Interviewer: An isoleucine on a strand of the quinol monooxygenase YgiN, from Bacteroidota, meets every heavy-chain binding loop of our starting antibody Fv.

The target: MKAVKVTYTVAREFAEKNNQNIQAFLEEVKAIGDHGMRYHVFLAEDGKTFTHLSIYNNDASQKRFLALKTFLTFQQQRDENLESEPRIEALNLLHTSHAVFN

The starting design: VH: QVQLVQSGAEVKKPGSSVKVSCKASGGSLTYYLFGWVRQAPGQGLEWVGSVILALRLTNYARKFQGRVTITADKSSNIAYMELTSLRFEDTAVYYCARDPNPFFPRRRRRRQDDPFVWGQGTTVTVSS VL: QSALTQPPSASGSPGQSVTISCTGTYNNFEDFYYVSWYQQHAGKVPKLMIFEVSKRPSGVPDRFSGSKSGNTASLTVSGLQAEDEADYYCSSYDYEEMISVFGGGTKLTVL

Modelled complex:
């Protein structure tokens, strides 16, 4: 089981497009019915700082997500509109109140 | 400035293993694509495998799958490549290289070529 | 077969321009905004000449230029000099396979 947290800030005028691009790649995840990942995206009170928390059951699930064309489109457009470099942290899952995967 | 310094030349017998080290100084390995590239005598550059420590993501070229292990130690800033079941055709110079993270490139560098660093190479000779 | 195809050789006379091509597959090459070019003299470590398709590292002469159109990247060496005689490799990242790829290399001869 693997977890990654990514935090970044985009330009104000790009924030809504960034949200739309996130919706697009999450819709692709839902459409393929992948049960090997849990993906949450949070928006800070400033309206332009995003935190992505992803949990994968294994390396194959992580690779399958990273290869999605909708994710690559999101990545390219985000990278053109950053105010700060993304902060990336690989995390260890210590405790959960409920099972992450069934 | 970032430098990658590799371990010294190795002479190995067929069927044995080699472990090459690559120490980074003046910068971190964590946020980058850190890879190993080899070049057999008279041949082109051939990618062996890589790790992105920030994502805990490791990939190997198909021809090396099952024989290669790439690891890195964040605290010592040393990366390793271990190749097992050595064959004569594994005779090559092995380079470590640091490249931009393909998923999270760092754009705020003063010099945009700053992510690209190569080690000096390690000659591995497989001989009876 | 390599995912990046280069001609095995190229040549030109001093002062001329030579273009070396690097052709990728649909899915990995056309959609990505970075391609690197390396120069390697015999017995030496490869040297980065171009990154992100067209950007030059500090210290690389402006007679080296890079471009991309569709699934083909190009390295152009203008004003050829004798020291430009070397092997040239393109490189990129294959997002589908999660690997770095190198072209097969092009031996540039200055006539």
């Amino acid at each position: 089981m693997k977890a990654v947290k990514v935090t970044y800030t985009v330009a104000r005028e790009f924030a809504e497009k960034n949200n739309q691009n996130i919706q697009a790649f999450l819709e692709e995840v839902k459409a393929i019915g992948d049960h090997g990942m849990r993906y949450h995206v949070f928006l800070a009170e400033d309206g332009k700082t995003f935190t992505h928390l992803s949990i994968y059951n294994n390396d194959a699930s992580q690779k399958r997500f990273l290869a999605l064309k909708t994710f690559l489109t999101f990545q390219q457009q985000r990278d053109e509109n950053l105010e700060s470099e993304p902060r990336i942290e690989a995390l260890n899952l210590l405790h959960t109140s409920h099972a992450v995967f069934n | 400035q970032v430098q990658l310094v590799q371990s010294g030349a190795e002479v190995k017998k067929p069927g044995s293993s080699v472990k090459v080290s690559c120490k980074a100084s003046g910068g971190s390995l964590t946020y980058y694509l850190f890879g190993w590239v080899r070049q057999a005598p008279g041949q082109g550059l051939e990618w062996v495998g890589s790790v992105i420590l920030a994502l805990r993501l490791t990939n190997y070229a198909r021809k090396f799958q099952g024989r290669v292990t790439i690891t890195a130690d964040k605290s010592s800033n040393i990366a390793y490549m271990e190749l097992t079941s050595l064959r004569f055709e594994d005779t090559a110079v092995y380079y470590c290289a640091r490249d931009p993270n393909p998923f999270f490139p760092r754009r705020r560098r003063r010099r945009q070529d700053d992510p690209f660093v190569w080690g000096q190479g390690t000659t591995v000779t497989v001989s009876s | 077969q390599s995912a990046l195809t280069q001609p095995p050789s190229a040549s030109g006379s001093p002062g001329q321009s030579v273009t070396i091509s690097c052709t990728g597959t649909y899915n990995n090459f056309e959609d990505f905004y970075y391609v690197s070019w390396y120069q390697q003299h015999a017995g030496k470590v490869p040297k980065l000449m171009i990154f992100e398709v067209s950007k030059r590292p500090s210290g690389v002469p402006d007679r080296f230029s890079g471009s991309k159109s569709g699934n083909t990247a190009s390295l152009t060496v203008s004003g050829l000099q004798a020291e430009d005689e070397a092997d040239y490799y393109c490189s990129s990242y294959d997002y589908e396979e999660m690997i770095s790829v190198f072209g097969g290399g092009t031996k540039l001869t200055v006539l």

How should we read the results?

Designer: Structures and binding effects alike are computed, not measured. Numbering is sequential along each chain. HC and LC mark the antibody's heavy and light chains; unmarked residues, like that Ile88, are the target's.

Interviewer: Start with HC L53P/F103Y/F104L. HC Leu53 grazes Ala90. In CDR-H3, HC Phe103 rests on Leu66 and Gln75, and HC Phe104 on Val6, Arg78, Pro86 and Ile88.

Designer: The step is predicted to be beneficial and becomes the working design. HC Pro53 makes no steady contact, HC Tyr103 shifts a backbone hydrogen bond from Arg78 to Gln75, and HC Leu104 keeps Pro86 and Ile88. The smaller leucine may seat the loop better, but no swap is isolated.

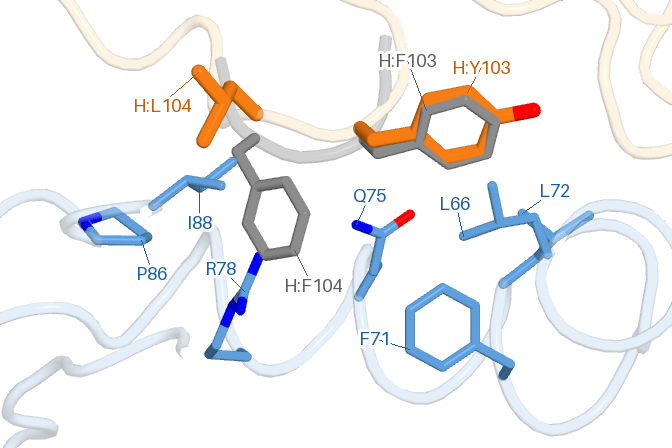
HC F103Y/F104L near Leu66, Gln75, Pro86 and Ile88, with old side chains gray, new ones orange and target residues blue. These views use one predicted model apiece and draw its polar contacts as dashes; the text goes by what most predictions agree on, which may be fewer bonds.

Interviewer: What about HC R56L with LC M98W? HC Arg56, in CDR-H2, lies against Ala90 and hydrogen-bonds to Asn92; LC Met98, in CDR-L3, touches Lys63 and Leu66.

Designer: A large predicted loss. The pose shifts, and leucine cannot bond to Asn92. Tryptophan keeps methionine's partners, though its bulk may contribute.

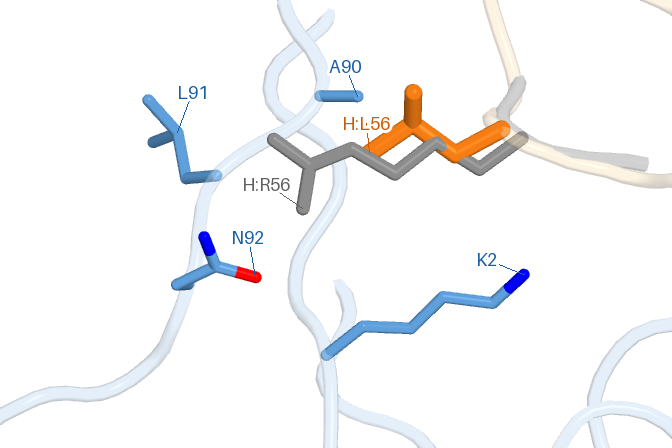
HC R56L beside Ala90 and Asn92.

Interviewer: And HC R56K/L104M/P105E? Besides that arginine, this replaces HC Leu104, on Pro86 and Ile88, and HC Pro105, on Asp79, Leu82 and Pro86.

Designer: The calculation strongly disfavors it. Lysine misses Asn92, so positive charge alone seems insufficient. Methionine loses Pro86, and glutamate only brushes Asp79, which may repel it.

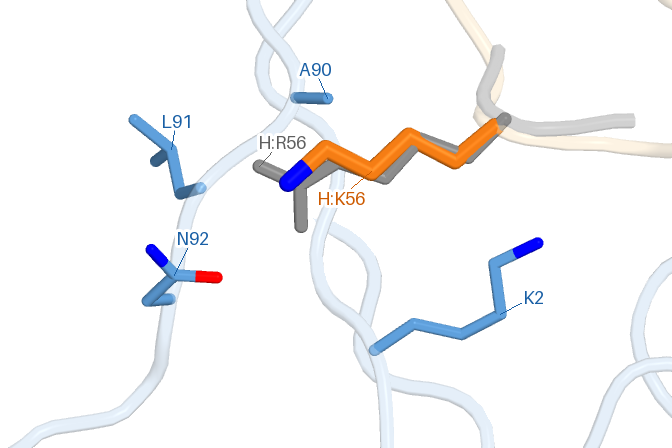
HC R56K beside Ala90 and Asn92.

Interviewer: Take HC T58N/Y103Q with LC N27Q/M98D. HC Thr58's backbone bonds to Lys63, and LC Asn27 grazes Lys69. HC Tyr103 and LC Met98 share Leu66.

Designer: This is predicted to be strongly deleterious. The bond to Lys63 survives a shifted pose, but HC Gln103 and LC Asp98 both leave Leu66. Polar side chains probably cover that hydrophobic helix residue poorly.

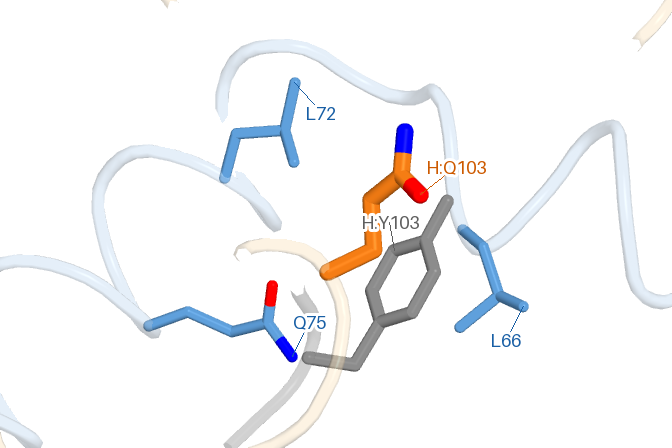
HC Y103Q near Leu66, Leu72 and Gln75.

Interviewer: How about HC L55F/L57F/Y103M? HC Leu55 touches Ile88 and bonds to Gln62 through its backbone, HC Leu57 leans on Lys63, and HC Tyr103 covers Leu66 and Gln75.

Designer: Strongly disfavored by the calculation. No reliable pose emerges, so crowding by the new rings is only a guess.

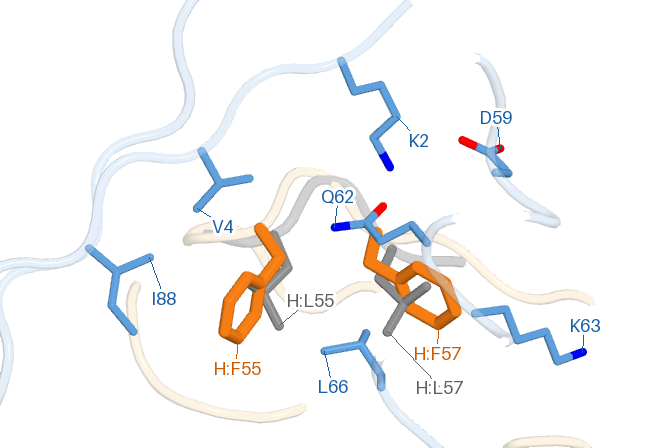
HC L55F/L57F near Gln62, Lys63 and Ile88.

Interviewer: Then HC Y103Q/R107A? The tyrosine sits on Leu66 and Gln75, while the arginine skims Asp79 and Leu82.

Designer: A predicted loss. Alanine settles against Leu82, but glutamine keeps only the backbone bond to Gln75. Again, the ring's packing seems to be missed.

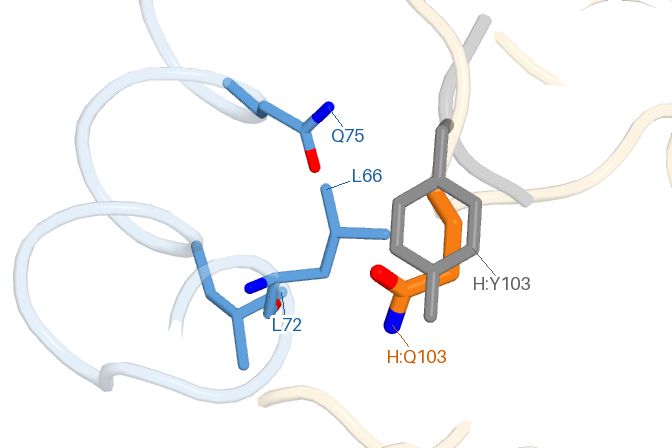
HC Y103Q beside Leu66 and Gln75.

Interviewer: Consider HC R56Y with LC N27T, replacing the arginine at Ala90 and Asn92 and the asparagine grazing Lys69.

Designer: It is predicted to be deleterious. LC Thr27 loses that faint contact, yet HC Tyr56 keeps Ala90 and the Asn92 bond and adds packing against Lys2. The contacts don't explain this result.

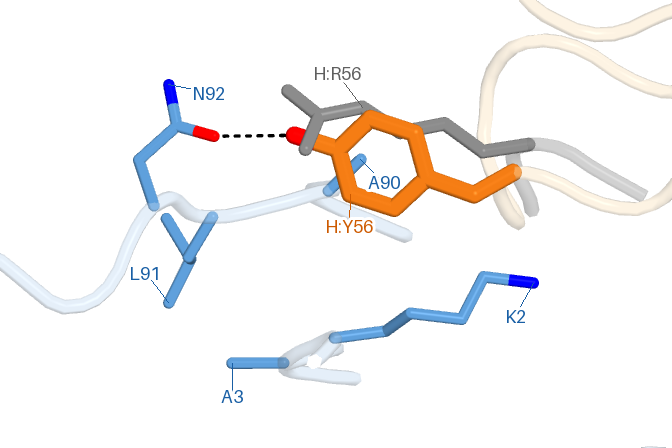
HC R56Y among Lys2, Ala90 and Asn92.

Interviewer: What of HC Y31N/R107S with LC Y95F/M98L? HC Tyr31 touches Ile88 and bonds to its backbone, and HC Arg107 skims Asp79 and Leu82. LC Tyr95 contacts Leu72; LC Met98 contacts Lys63 and Leu66.

Designer: A predicted gain, and all these swaps enter the working design. The new HC residues have little or no contact, while LC Phe95 and LC Leu98 keep their predecessors' partners. HC Ala54 recovers an earlier backbone bond with Ala90, HC Leu57 reaches Leu66, and HC Pro102 takes over the Gln75 bond from HC Tyr103. Better overall seating may explain it.

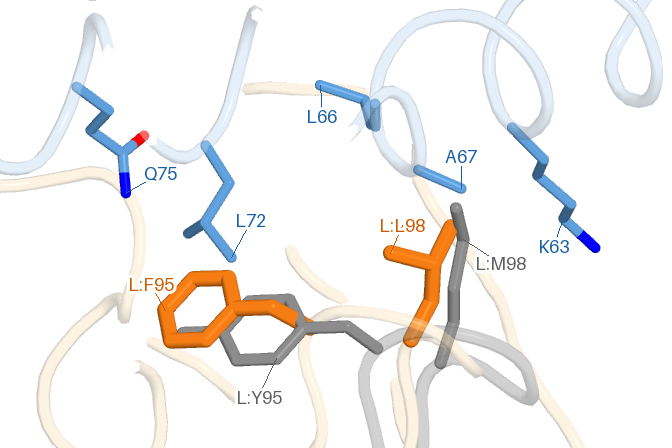
LC Y95F/M98L near Lys63, Leu66 and Leu72.

Interviewer: Next, HC R56D with LC Y34F. HC Arg56 now bonds to Leu91's backbone as well as Asn92; LC Tyr34 has no steady contact.

Designer: The calculation disfavors this heavily. The pose moves, and aspartate retains only the position's backbone bond to Lys2, while LC Phe34 stays clear of the target. Aspartate probably lacks both the reach and the hydrogen-bond donors needed.

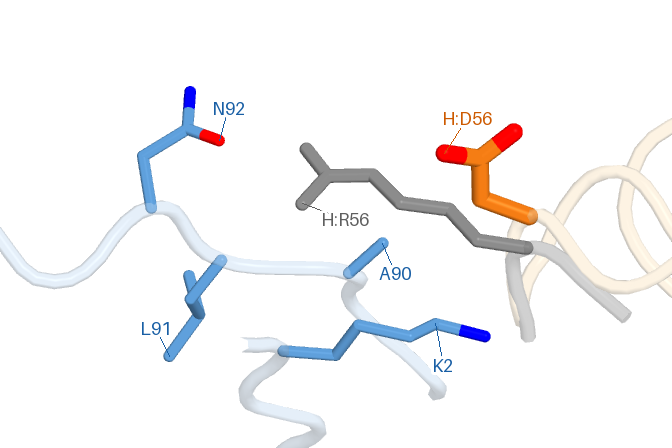
HC R56D near Lys2, Leu91 and Asn92.

Interviewer: And HC P53F/R56E/P102Y with LC F95H? Alongside that arginine, HC Pro53 brushes Ala90, HC Pro102 bonds to Gln75, and LC Phe95 rests on Leu72.

Designer: Another large predicted loss, with a shifted pose. Histidine keeps Leu72, but HC Phe53 makes no steady contact and HC Tyr102 loses the Gln75 bond. Glutamate holds only Lys2, like aspartate, suggesting acids suit this spot poorly.

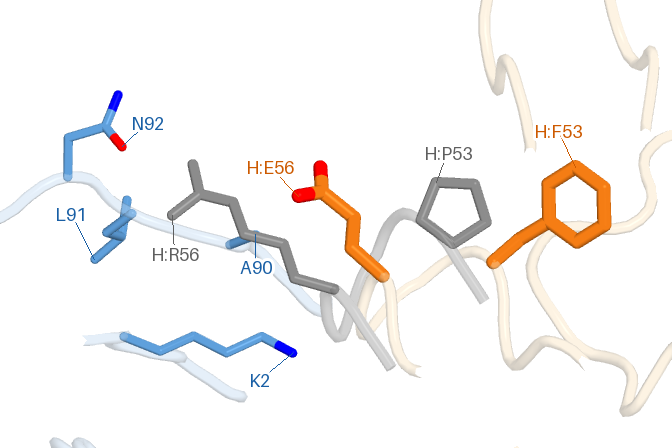
HC P53F/R56E near Lys2, Ala90 and Asn92.

Interviewer: Now HC Y103H with LC Y33N/Y34F/L98R. HC Tyr103 touches Leu66, LC Tyr33 touches Gln76, LC Tyr34 is free, and LC Leu98 covers Lys63 and Leu66.

Designer: Predicted to be sharply deleterious. In an altered pose, LC Phe34 finds Leu72, but histidine scarcely reaches Leu66 and asparagine leaves Gln76. LC Arg98 lands beside Arg64, so repulsion probably compounds the lost packing.

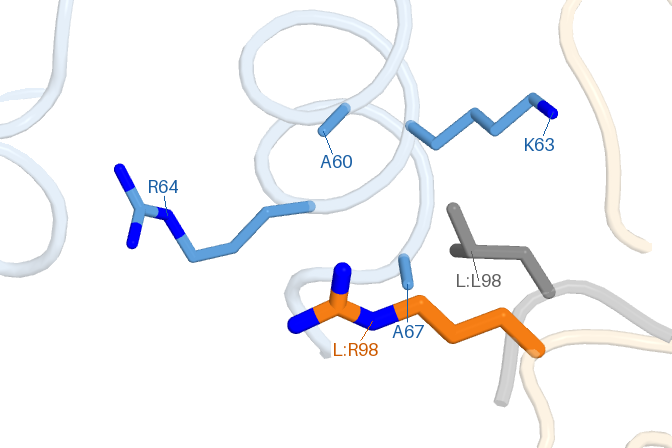
LC L98R near Lys63 and Arg64, with the old binder overlaid on the new pose.

Interviewer: What happens with HC A54Q/N59Y/P102F and LC E30T? HC Ala54 fits against Ile88 and bonds to Ala90, and HC Pro102 bonds to Gln75. HC Asn59 grazes Lys63, and LC Glu30 grazes Gln76.

Designer: The calculation disfavors it. The pose shifts; tyrosine gains packing on Lys63, but phenylalanine and threonine lose contact, and glutamine only skims the strand. Alanine's smallness may be what lets the backbones meet.

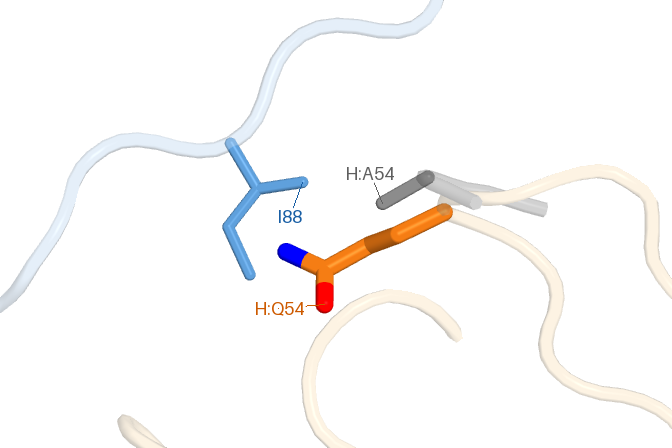
HC A54Q beside Ile88.

Interviewer: And HC R56I/L104F, replacing the arginine bonded to Leu91 and Asn92 and the leucine on Pro86 and Ile88?

Designer: A predicted loss. Phenylalanine regains Val6 and Arg78 but leaves Pro86. Isoleucine lies against Lys2 and Ala90 without side-chain hydrogen bonds, which the extra packing apparently cannot replace.

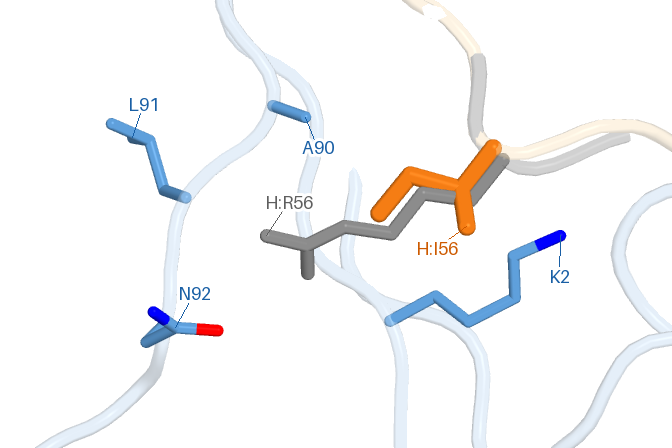
HC R56I among Lys2, Ala90, Leu91 and Asn92.

Interviewer: Take HC L57I/N59V with LC L98E. Both leucines cover Lys63 and Leu66, and the asparagine brushes Lys63.

Designer: This is strongly disfavored by the calculation, which finds no dependable pose. Putting a charge against Leu66 may be costly, but there are no contacts to confirm that.

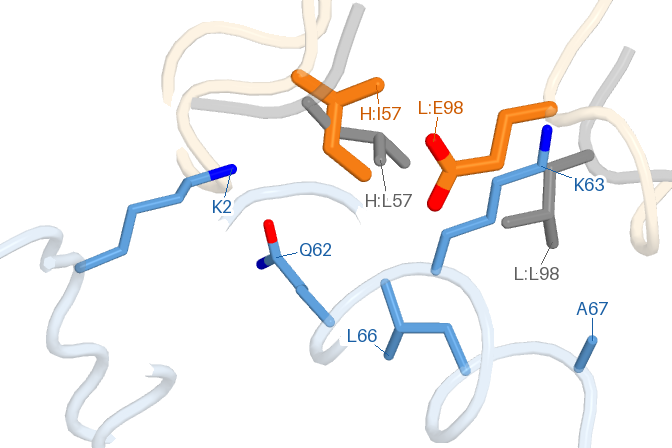
HC L57I and LC L98E near Lys63 and Leu66.

Interviewer: What about HC L57W/N59W/Y103H/R108H? The leucine and asparagine meet Lys63, the leucine and tyrosine meet Leu66, and the arginine grazes Leu82.

Designer: A large predicted loss, again without a trustworthy pose. The tryptophans might be too bulky for this helix face.

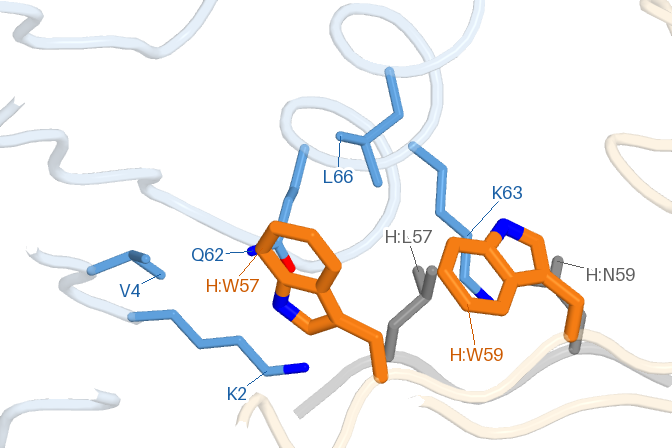
HC L57W/N59W near Gln62, Lys63 and Leu66.

Interviewer: And HC Q112R/F116Y? Both positions lie in CDR-H3, without steady target contacts.

Designer: The step is predicted to be beneficial, and both swaps join the working design. Neither new residue steadily touches the target, so contacts offer no explanation; an effect on loop shape is possible.

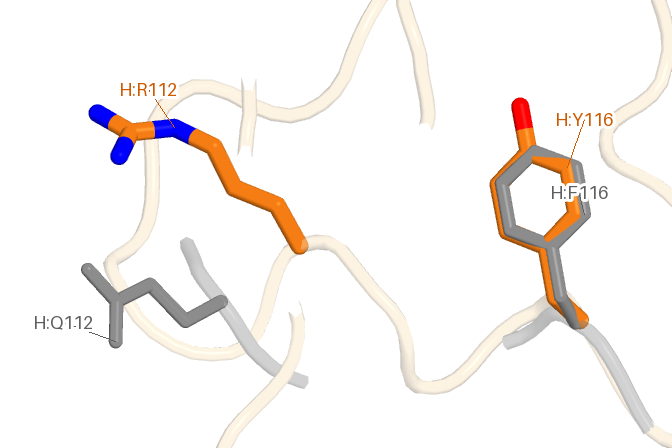
HC Q112R/F116Y, with the old binder overlaid on the new pose and no target residue close enough to draw.

Interviewer: Which design comes out best?

Designer: That one, carrying HC Y31N/L53P/F103Y/F104L/R107S/Q112R/F116Y and LC Y95F/M98L. It is a large predicted gain over the start, with a confidently modelled interface.

Its sequence: VH: QVQLVQSGAEVKKPGSSVKVSCKASGGSLTNYLFGWVRQAPGQGLEWVGSVIPALRLTNYARKFQGRVTITADKSSNIAYMELTSLRFEDTAVYYCARDPNPYLPRSRRRRRDDPYVWGQGTTVTVSS VL: QSALTQPPSASGSPGQSVTISCTGTYNNFEDFYYVSWYQQHAGKVPKLMIFEVSKRPSGVPDRFSGSKSGNTASLTVSGLQAEDEADYYCSSYDFEELISVFGGGTKLTVL

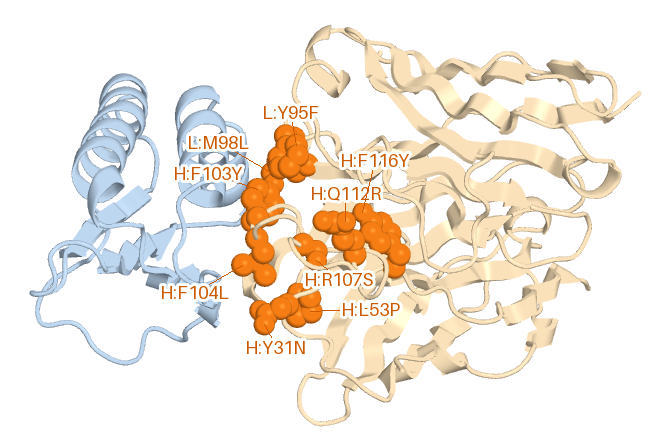
The whole final complex, with the target pale blue, the binder pale orange and side chains changed from the start as orange spheres.

Interviewer: So what does this target want?

Designer: Along the strands, the predictions favor a small HC Ala54 meeting Ala90 backbone to backbone, HC Leu55 and HC Leu104 against Ile88, and HC Pro105 near Leu82 and Pro86. They favor the long, hydrogen-bond-donating HC Arg56 reaching Leu91 and Asn92: every step replacing it is a predicted loss.

On the helices, they favor hydrophobic cover for Leu66 from HC Leu57, HC Tyr103 and LC Leu98, and for Leu72 from LC Phe95. Hydrogen bonds complete the interface, from HC Thr58 and HC Asn59 to Lys63, HC Pro102 to Gln75, and LC Tyr33 to Gln76.

They disfavor acids at HC 56, charges at LC 98, glutamine or histidine at HC 103, and large rings at HC 55 or 57. Because the swaps all come in groups, each preference remains an inference.